User: The target is the CSON014215 protein of Culicoides sonorensis.

Target sequence: MFLNKEARAEIVGPTVKYLTPGSTLKLICRVLQSTEKTAYIFWYHNNRMINYDMDRGINVSTEADFHNSELTILHANKEHSGNYTCVPQNSQPASTIVHIFKEVIFSESIQLLSKQVIAENVK

Starting nanobody, numbered sequentially along its chain: QVQLQESGGGLEQPGGSLRLSCATSGVLSSLDVMGWYRQAPGKQRELVATFPFGGRPEYADFVEGRFTISRDNAKNTVYLQMNGLRPEDTAVYYCHAVRADRYPPTVYEYWGQGTQVTVSS

Folding the sequences together gives this model.
């Protein structure tokens, strides 16, 4: 088989994703403009295959029509940050970057400052 | 390099059964995907069934529950059980294997020479 120039993968959503630790990471790969049924969809994290990493909490579920594959990581942590690439058969791959880090809650900081000002004024 | 040898093709009546075998030269569990394709005269090769390692088998729509792909890791052999054969199933059936390096990414595909299945009308 040879590569179909028009067939390509797409990872749903933005090309950069942000999560807090403990969140569920879910990535959906769709195969677009394919003229033939694909036999596989491989997932890579930082160029290392993760299709078989269920024992590390990484679940890959590919639909029967081979046009969709879902990657799920429950309780994602900083080690799950990095580049994720979806590689379907005979199709151009797609990638997204995932950043997992503690959210800086600016609005909570503002709320704390407001409460301090209110308490001082009540005097 | 992985070598694939199909066997089990032949002539059958409509409604009959055949079991195709594909012997692999390497350890079957080291292959990421095994599968079967078919090609009828004047037609493009089409996927029949695929069996990802660690996943479930998947089938083309035209199979309609009639075929079953399976594997025997101890014998390094993949099978296609074909039931309810129809004249439109007449084709050369090819065993297909995929090996994907874990790091860095490289995908290798391998094909057998094919086995003829003929279903009389």
């Amino acid at each position: 088989m040879f590569l179909n120039k028009e067939a390509r993968a797409e990872i749903v959503g933005p090309t950069v994703k942000y999560l807090t630790p403990g969140s569920t990471l879910k990535l959906i790969c769709r195969v677009l403009q394919s003229t033939e049924k694909t036999a596989y969809i491989f997932w890579y994290h930082n160029n290392r295959m993760i299709n078989y990493d269920m024992d590390r909490g990484i679940n890959v579920s590919t639909e029967a029509d081979f046009h969709n594959s879902e990657l799920t990581i429950l309780h994602a942590n900083k080690e799950h940050s990095g580049n994720y690439t979806c590689v379907p058969q005979n199709s151009q791959p797609a990638s997204t970057i995932v950043h997992i880090f503690k959210e800086v809650i600016f609005s909570e900081s503002i709320q704390l400052l407001s409460k301090q000002v209110i308490a001082e004024n009540v005097k | 390099q992985v070598q694939l040898q199909e066997s089990g093709g032949g002539l059958e009546q409509p409604g009959g059964s055949l079991r195709l075998s594909c012997a692999t030269s390497g350890v079957l569990s080291s292959l990421d995907v095994m599968g079967w394709y078919r090609q009828a005269p004047g037609k493009q090769r089409e996927l029949v069934a695929t069996f990802p390692f660690g996943g479930r088998p998947e089938y083309a729509d035209f199979v309609e529950g009639r075929f079953t792909i399976s594997r025997d890791n101890a014998k390094n052999t993949v099978y296609l059980q074909m039931n309810g054969l129809r004249p439109e199933d007449t084709a050369v059936y090819y065993c297909h294997a995929v090996r994907a390096d874990r790091y860095p990414p490289t995908v290798y595909e391998y094909w057998g020479q094919g086995t003829q299945v003929t279903v009389s009308s």

All structures and outcomes here come from predictions of the interface, not from measurements.

With the starting nanobody as the reference, is P105→A good or bad for binding?

Expert: Bad, with a large predicted loss. P105 in the binder's CDR3 rests against the target's Y44 and N47, and the mutant cannot be placed reliably on the target. Alanine probably offers too little surface and frees a backbone that proline restrains.

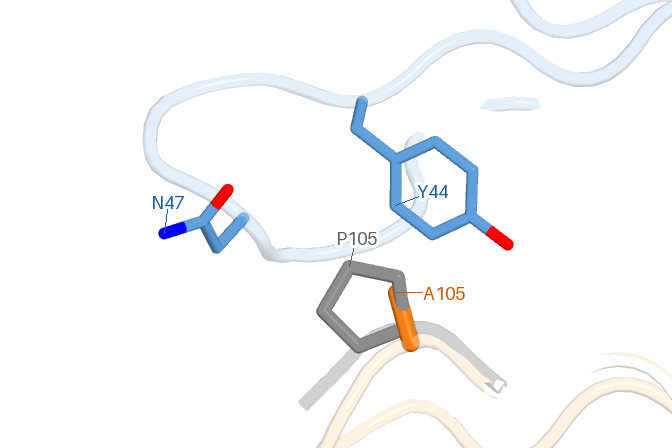
P105→A is overlaid on the reference pose near target Y44 and N47, with the old side chain gray, the new one orange and target residues blue. These views use one predicted model apiece and draw its polar contacts as dashes; the text follows the consensus of the predictions, so the two can differ.

User: Would you keep the R56→S/D101→I mutant or drop it?

Expert: Drop it; predicted binding suffers badly. Position 56 in CDR2 has no lasting target contact before or after, and position 101 in CDR3 only grazes target Y44 either way. Elsewhere, binder D32 and R102 lose their contacts with target Y52, and binder Y103 leaves target R48. The effect looks indirect, and neither substitution can be singled out.

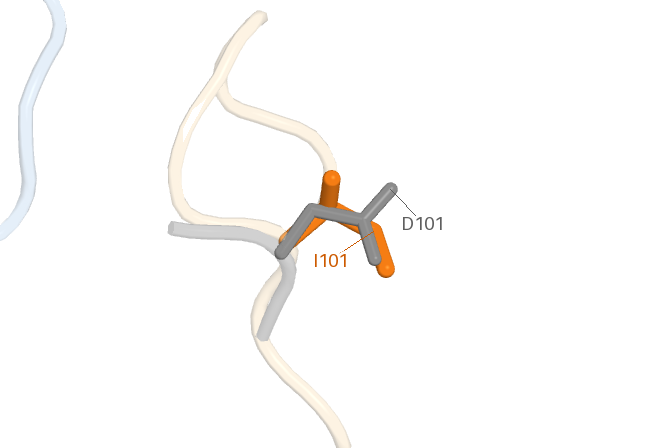
D101→I is shown with no target residue close enough to draw.

User: Is R102→L a gain, a loss or neutral?

Expert: A large predicted loss. R102 in CDR3 lies against the target's M49 and Y52 and makes a backbone-to-backbone hydrogen bond with M49. The mutant has no dependable pose. Leucine could make the same backbone bond, so arginine's reach or charge probably matters.

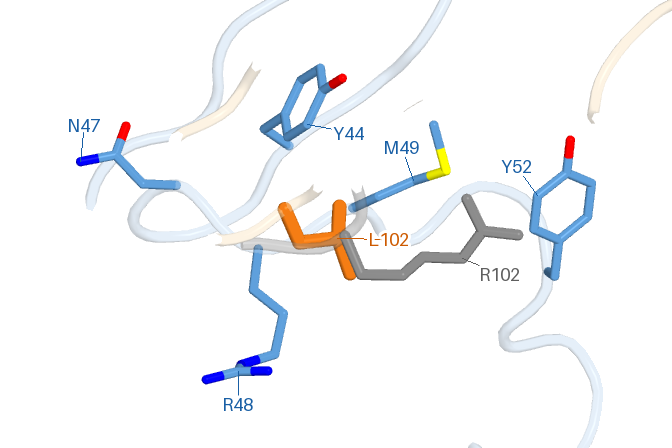
R102→L is overlaid on the reference pose near target Y44, N47, R48, M49 and Y52.

User: My colleague thinks T50→I binds more poorly than the reference. Is that true?

Expert: Yes, far more poorly in the prediction. T50 in CDR2 hydrogen-bonds to the backbone of target A39 and touches target F66. Isoleucine lacks the hydroxyl and adds bulk, either of which might explain why the mutant's placement is uncertain.

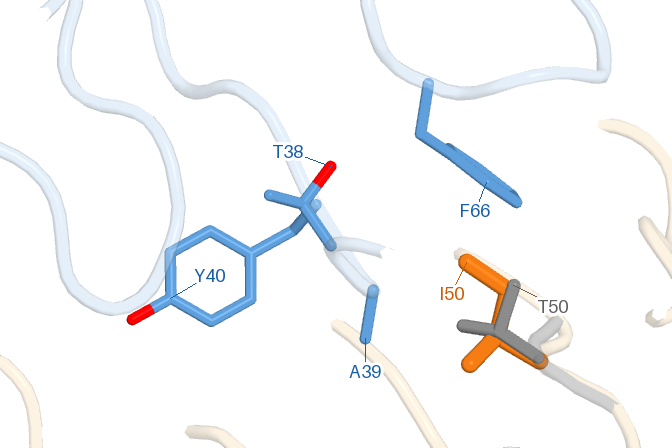
T50→I is overlaid on the reference pose near target T38, A39, Y40 and F66.

User: Does V98→N/V107→L reduce the binder's hold on the target?

Expert: Yes, the predicted hold is greatly reduced, and no credible pose emerges. Both CDR3 valines sit against the target's Y40 and F42. Asparagine brings a polar amide to this aromatic patch, while leucine changes the shape that must fit it. Either could be responsible.

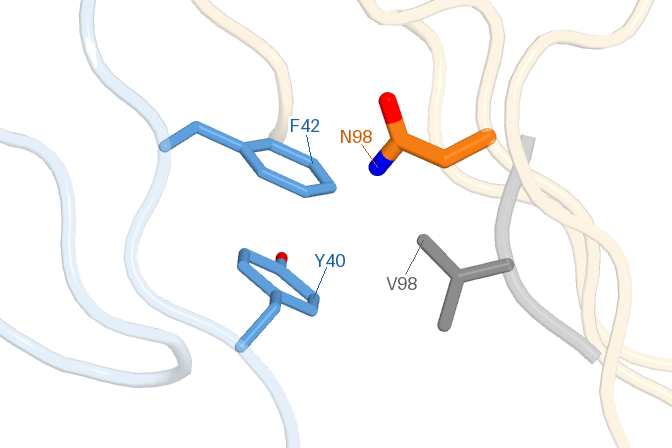
V98→N is shown with target Y40 and F42.

User: Would P104→G strengthen the grip?

Expert: No, predicted binding stays roughly where it is. P104 in CDR3 only brushes target N47. Glycine's backbone hydrogen-bonds to target Y44 and to the N47 backbone, and the backbone of binder D101 also bonds to Y44. However, binder Y103 and P105 stop resting against N47, so gains and losses may cancel. The reference is unchanged.

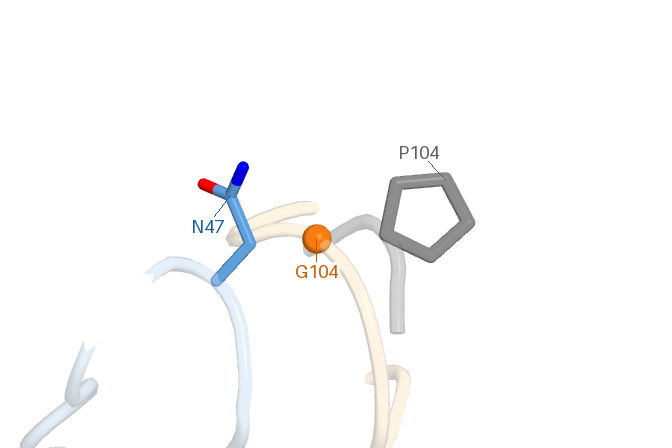
P104→G is shown with target N47.

User: Good or bad for binding: T50→Y/R102→Y?

Expert: Bad, by a wide predicted margin, with no trustworthy pose. Large rings replace both the threonine beside target A39 and F66 and the arginine beside target M49 and Y52. They may fit poorly, though their separate effects are unknown.

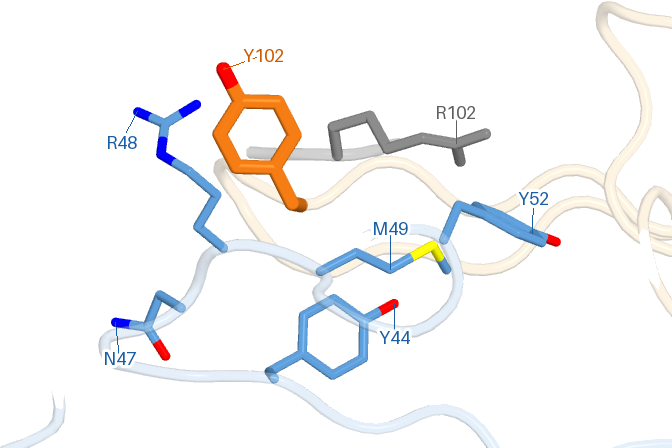
R102→Y, from T50→Y/R102→Y, is overlaid on the reference pose near target Y44, N47, R48, M49 and Y52.

User: Keep or drop V98→Y/R102→Y?

Expert: Drop it; predicted binding falls steeply and the pose is unresolved. Tyrosine may crowd the space that V98 fills against target Y40 and F42. But every mutant so far that replaces R102 fares badly, so losing the arginine beside target M49 could be enough.

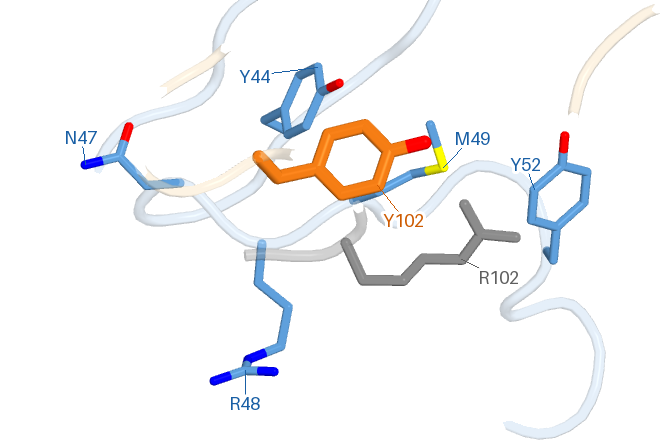
R102→Y, from V98→Y/R102→Y, is overlaid on the reference pose near target Y44, N47, R48, M49 and Y52.

User: Label E58→F/P105→Q as gain, loss or neutral.

Expert: A predicted loss. E58 in CDR2 touches the target's A64 and F66, whereas phenylalanine meets K37, A64 and D65. Binder T50 also loses target F66. Q105 keeps proline's contacts with target Y44 and N47 and adds a backbone bond to N47, while the binder's D101 backbone bonds to Y44. Leaving F66 or losing proline's rigidity may outweigh these additions.

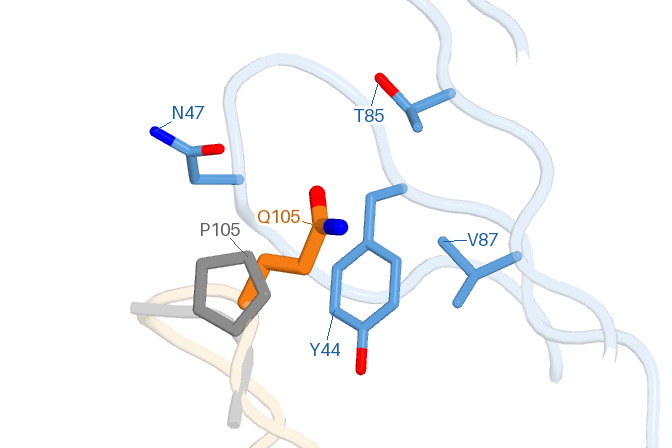
P105→Q is shown with target Y44, N47, T85 and V87.

User: Is my colleague right that G55→R binds more poorly than the reference?

Expert: No, it is predicted to bind more strongly. G55 in CDR2 has no stable target contact. Arginine reaches target T62, lying against it and hydrogen-bonding to its backbone. A long hydrogen-bond donor seems well suited to extending the interface to this strand. This mutant becomes the reference.

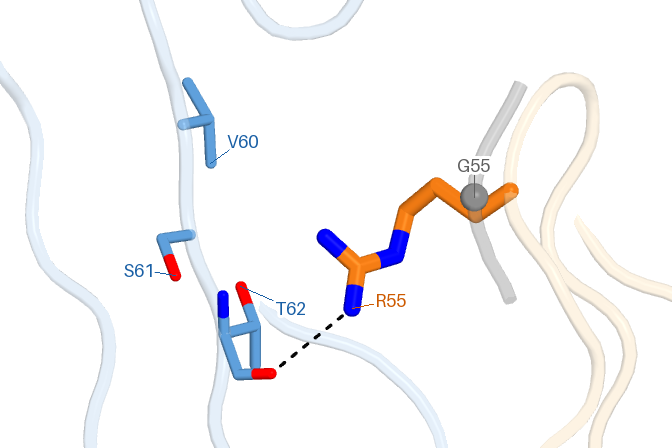
G55→R is shown with target V60, S61 and T62.

User: Does F53→R reduce the hold?

Expert: No, the predicted hold becomes firmer. In the reference, F53 in CDR2 leans against target Y52, and arginine does the same, so the contacts alone do not explain the gain. A cation–π interaction with the tyrosine ring is one possibility. The reference now carries F53→R/G55→R.

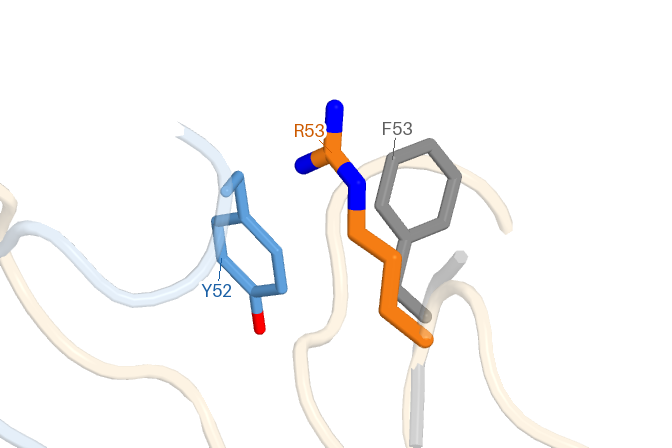
F53→R is shown with target Y52.

User: Would E109→Q strengthen the grip?

Expert: No, it sharply weakens the predicted grip. E109 in CDR3 hydrogen-bonds to the target's Y40 and Q89, and glutamine keeps both and adds N90. The backbones of binder D32 and D101 gain bonds to target Y52 and Y44, respectively, while binder Y103 loses target R48. These changes do not account for so large a drop, and they show that extra hydrogen bonds guarantee nothing.

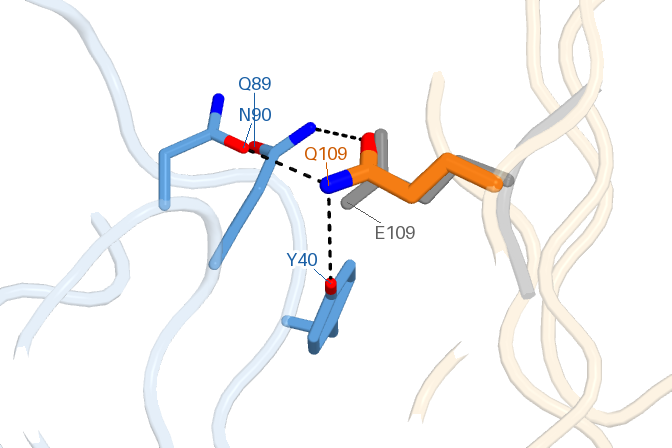
E109→Q is shown with target Y40, Q89 and N90.

User: Is A100→L/P104→L good or bad?

Expert: Bad; predicted binding is far poorer, with no convincing placement. A100 in CDR3 sits against target F42, where leucine may be too large. P104 hardly meets target N47, but replacing it could reshape the loop. Crowding at 100 is plausible, though this pair cannot establish it.

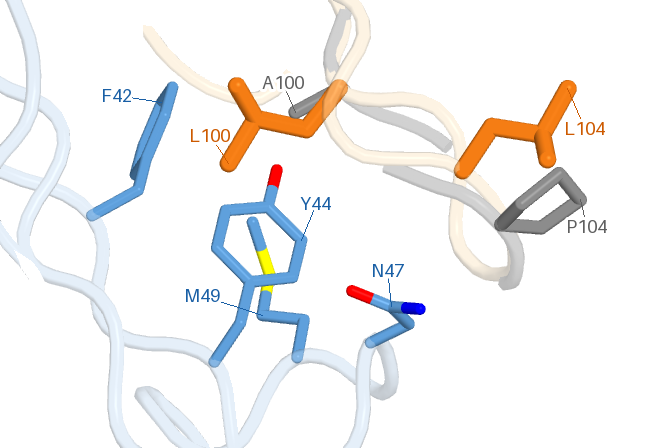
A100→L/P104→L is overlaid on the reference pose near target F42, Y44, N47 and M49.

User: Would you keep or drop D32→W/Y103→R?

Expert: Drop it; the predicted loss is large and the pose doubtful. D32 in CDR1 touches target F42 and hydrogen-bonds to target Y52, while Y103 in CDR3 lies along target N47 and R48. Tryptophan swaps a carboxylate for a bulky ring, and arginine would put a positive charge near R48. Either could hurt.

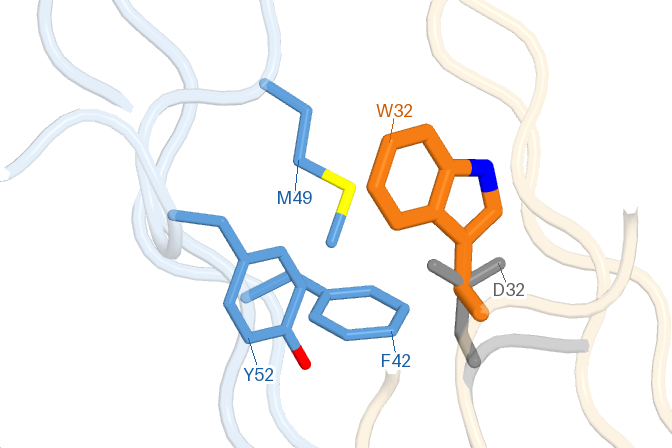
D32→W is shown with target F42, M49 and Y52.

User: Gain, loss or neutral: Y59→Q?

Expert: Neutral, as predicted. Neither residue at this CDR2 position keeps up a target contact. Binder V33 loses target F42, and binder T50 loses its contact and hydrogen bond with target A39, apparently at little cost. The reference keeps Y59.

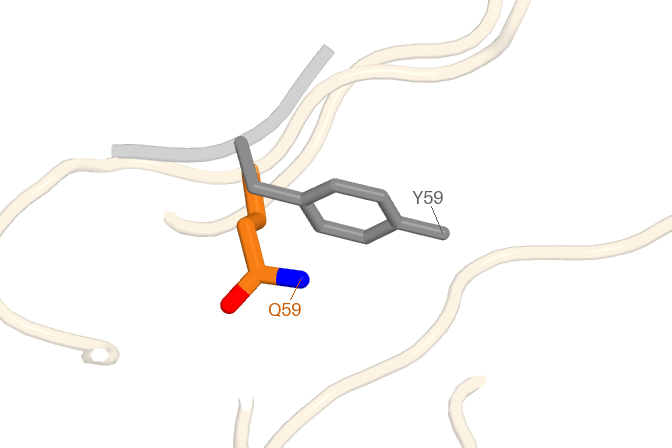
Y59→Q is shown with no target residue close enough to draw.

User: My colleague expects D32→S to bind more poorly than the reference. Does it?

Expert: Yes, the prediction is much worse, and the mutant finds no reliable pose. This time position 32 changes alone. Serine is polar but shorter and uncharged, so it probably cannot replace aspartate's bond to target Y52 and contact with target F42. The earlier tryptophan result also fits a need for the carboxylate.

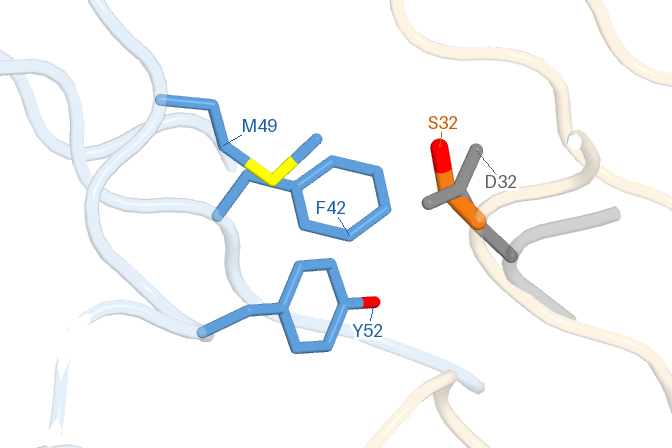
D32→S is shown with target F42, M49 and Y52.

User: Does P104→R/E109→Q reduce the hold?

Expert: No, the predicted hold is firmer, and this mutant becomes the reference. Where P104 only skims target N47, the R104 backbone bonds to target Y44 and the N47 backbone. Q109 keeps glutamate's bonds to target Y40 and Q89, adds N90 and nestles against Y40. The backbones of binder D101 and T106 also bond to Y44, and binder V107 reaches target V87. Meanwhile, binder V33 leaves target Y40 and F42, and binder L47 leaves target A39.

E109→Q alone fares badly on the same reference, so adding P104→R reverses the outcome, perhaps by reseating CDR3. Glycine at 104 makes the same backbone bonds without a gain, so those bonds are unlikely to be the whole explanation. P104→R alone is untested.

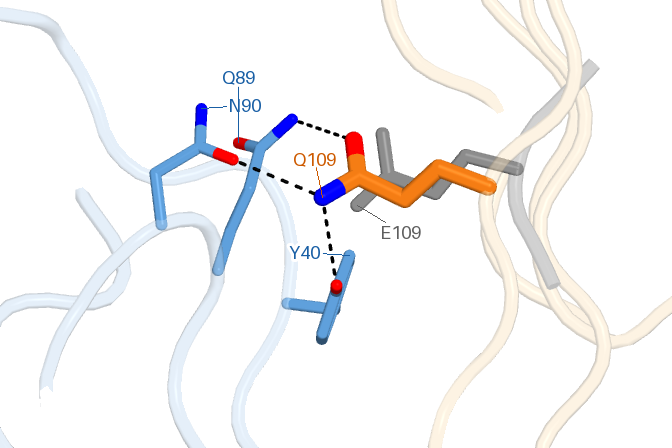
E109→Q, from P104→R/E109→Q, is shown with target Y40, Q89 and N90.

User: Which design is best overall?

Expert: The one carrying F53→R/G55→R/P104→R/E109→Q. It is predicted to bind far better than the starting nanobody, and its interface is modelled with confidence.

Final sequence: QVQLQESGGGLEQPGGSLRLSCATSGVLSSLDVMGWYRQAPGKQRELVATFPRGRRPEYADFVEGRFTISRDNAKNTVYLQMNGLRPEDTAVYYCHAVRADRYRPTVYQYWGQGTQVTVSS

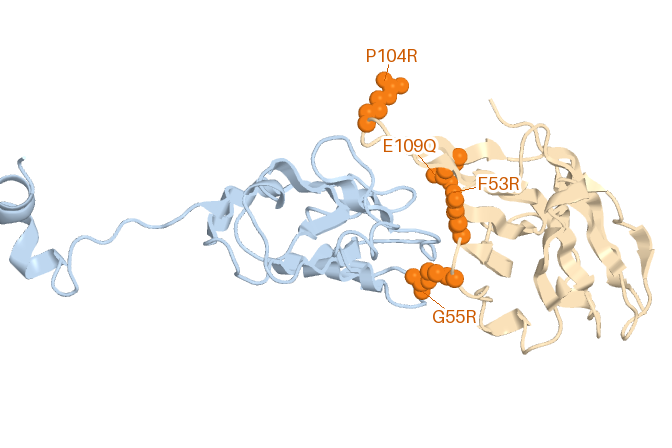
The final complex is shown with the target pale blue, the binder pale orange and the side chains that differ from the start as orange spheres.

User: What does this target want from a binder?

Expert: The predictions favor compact nonpolar side chains against the target's Y40 and F42, supplied by binder V98, A100 and V107. Along target Y44 and N47, they favor proline at binder position 105 and hydrogen bonds from the surrounding CDR3 backbone.

Around target Y52 and M49, they favor aspartate at 32 and arginines at 53 and 102, while arginine at 55 reaches the backbone of target T62. The target's Y40, Q89 and N90 offer polar partners for binder position 109, where glutamine is favored only together with R104. Binder Y37, L47 and E58 complete the interface at target Q89, K37 and A64, respectively.

The clearest substitutions to avoid are D32→S, T50→I, R102→L, P105→A and E109→Q on its own. Larger or more polar side chains at 98, 100 and 107 also look unfavorable, although that evidence comes only from paired substitutions.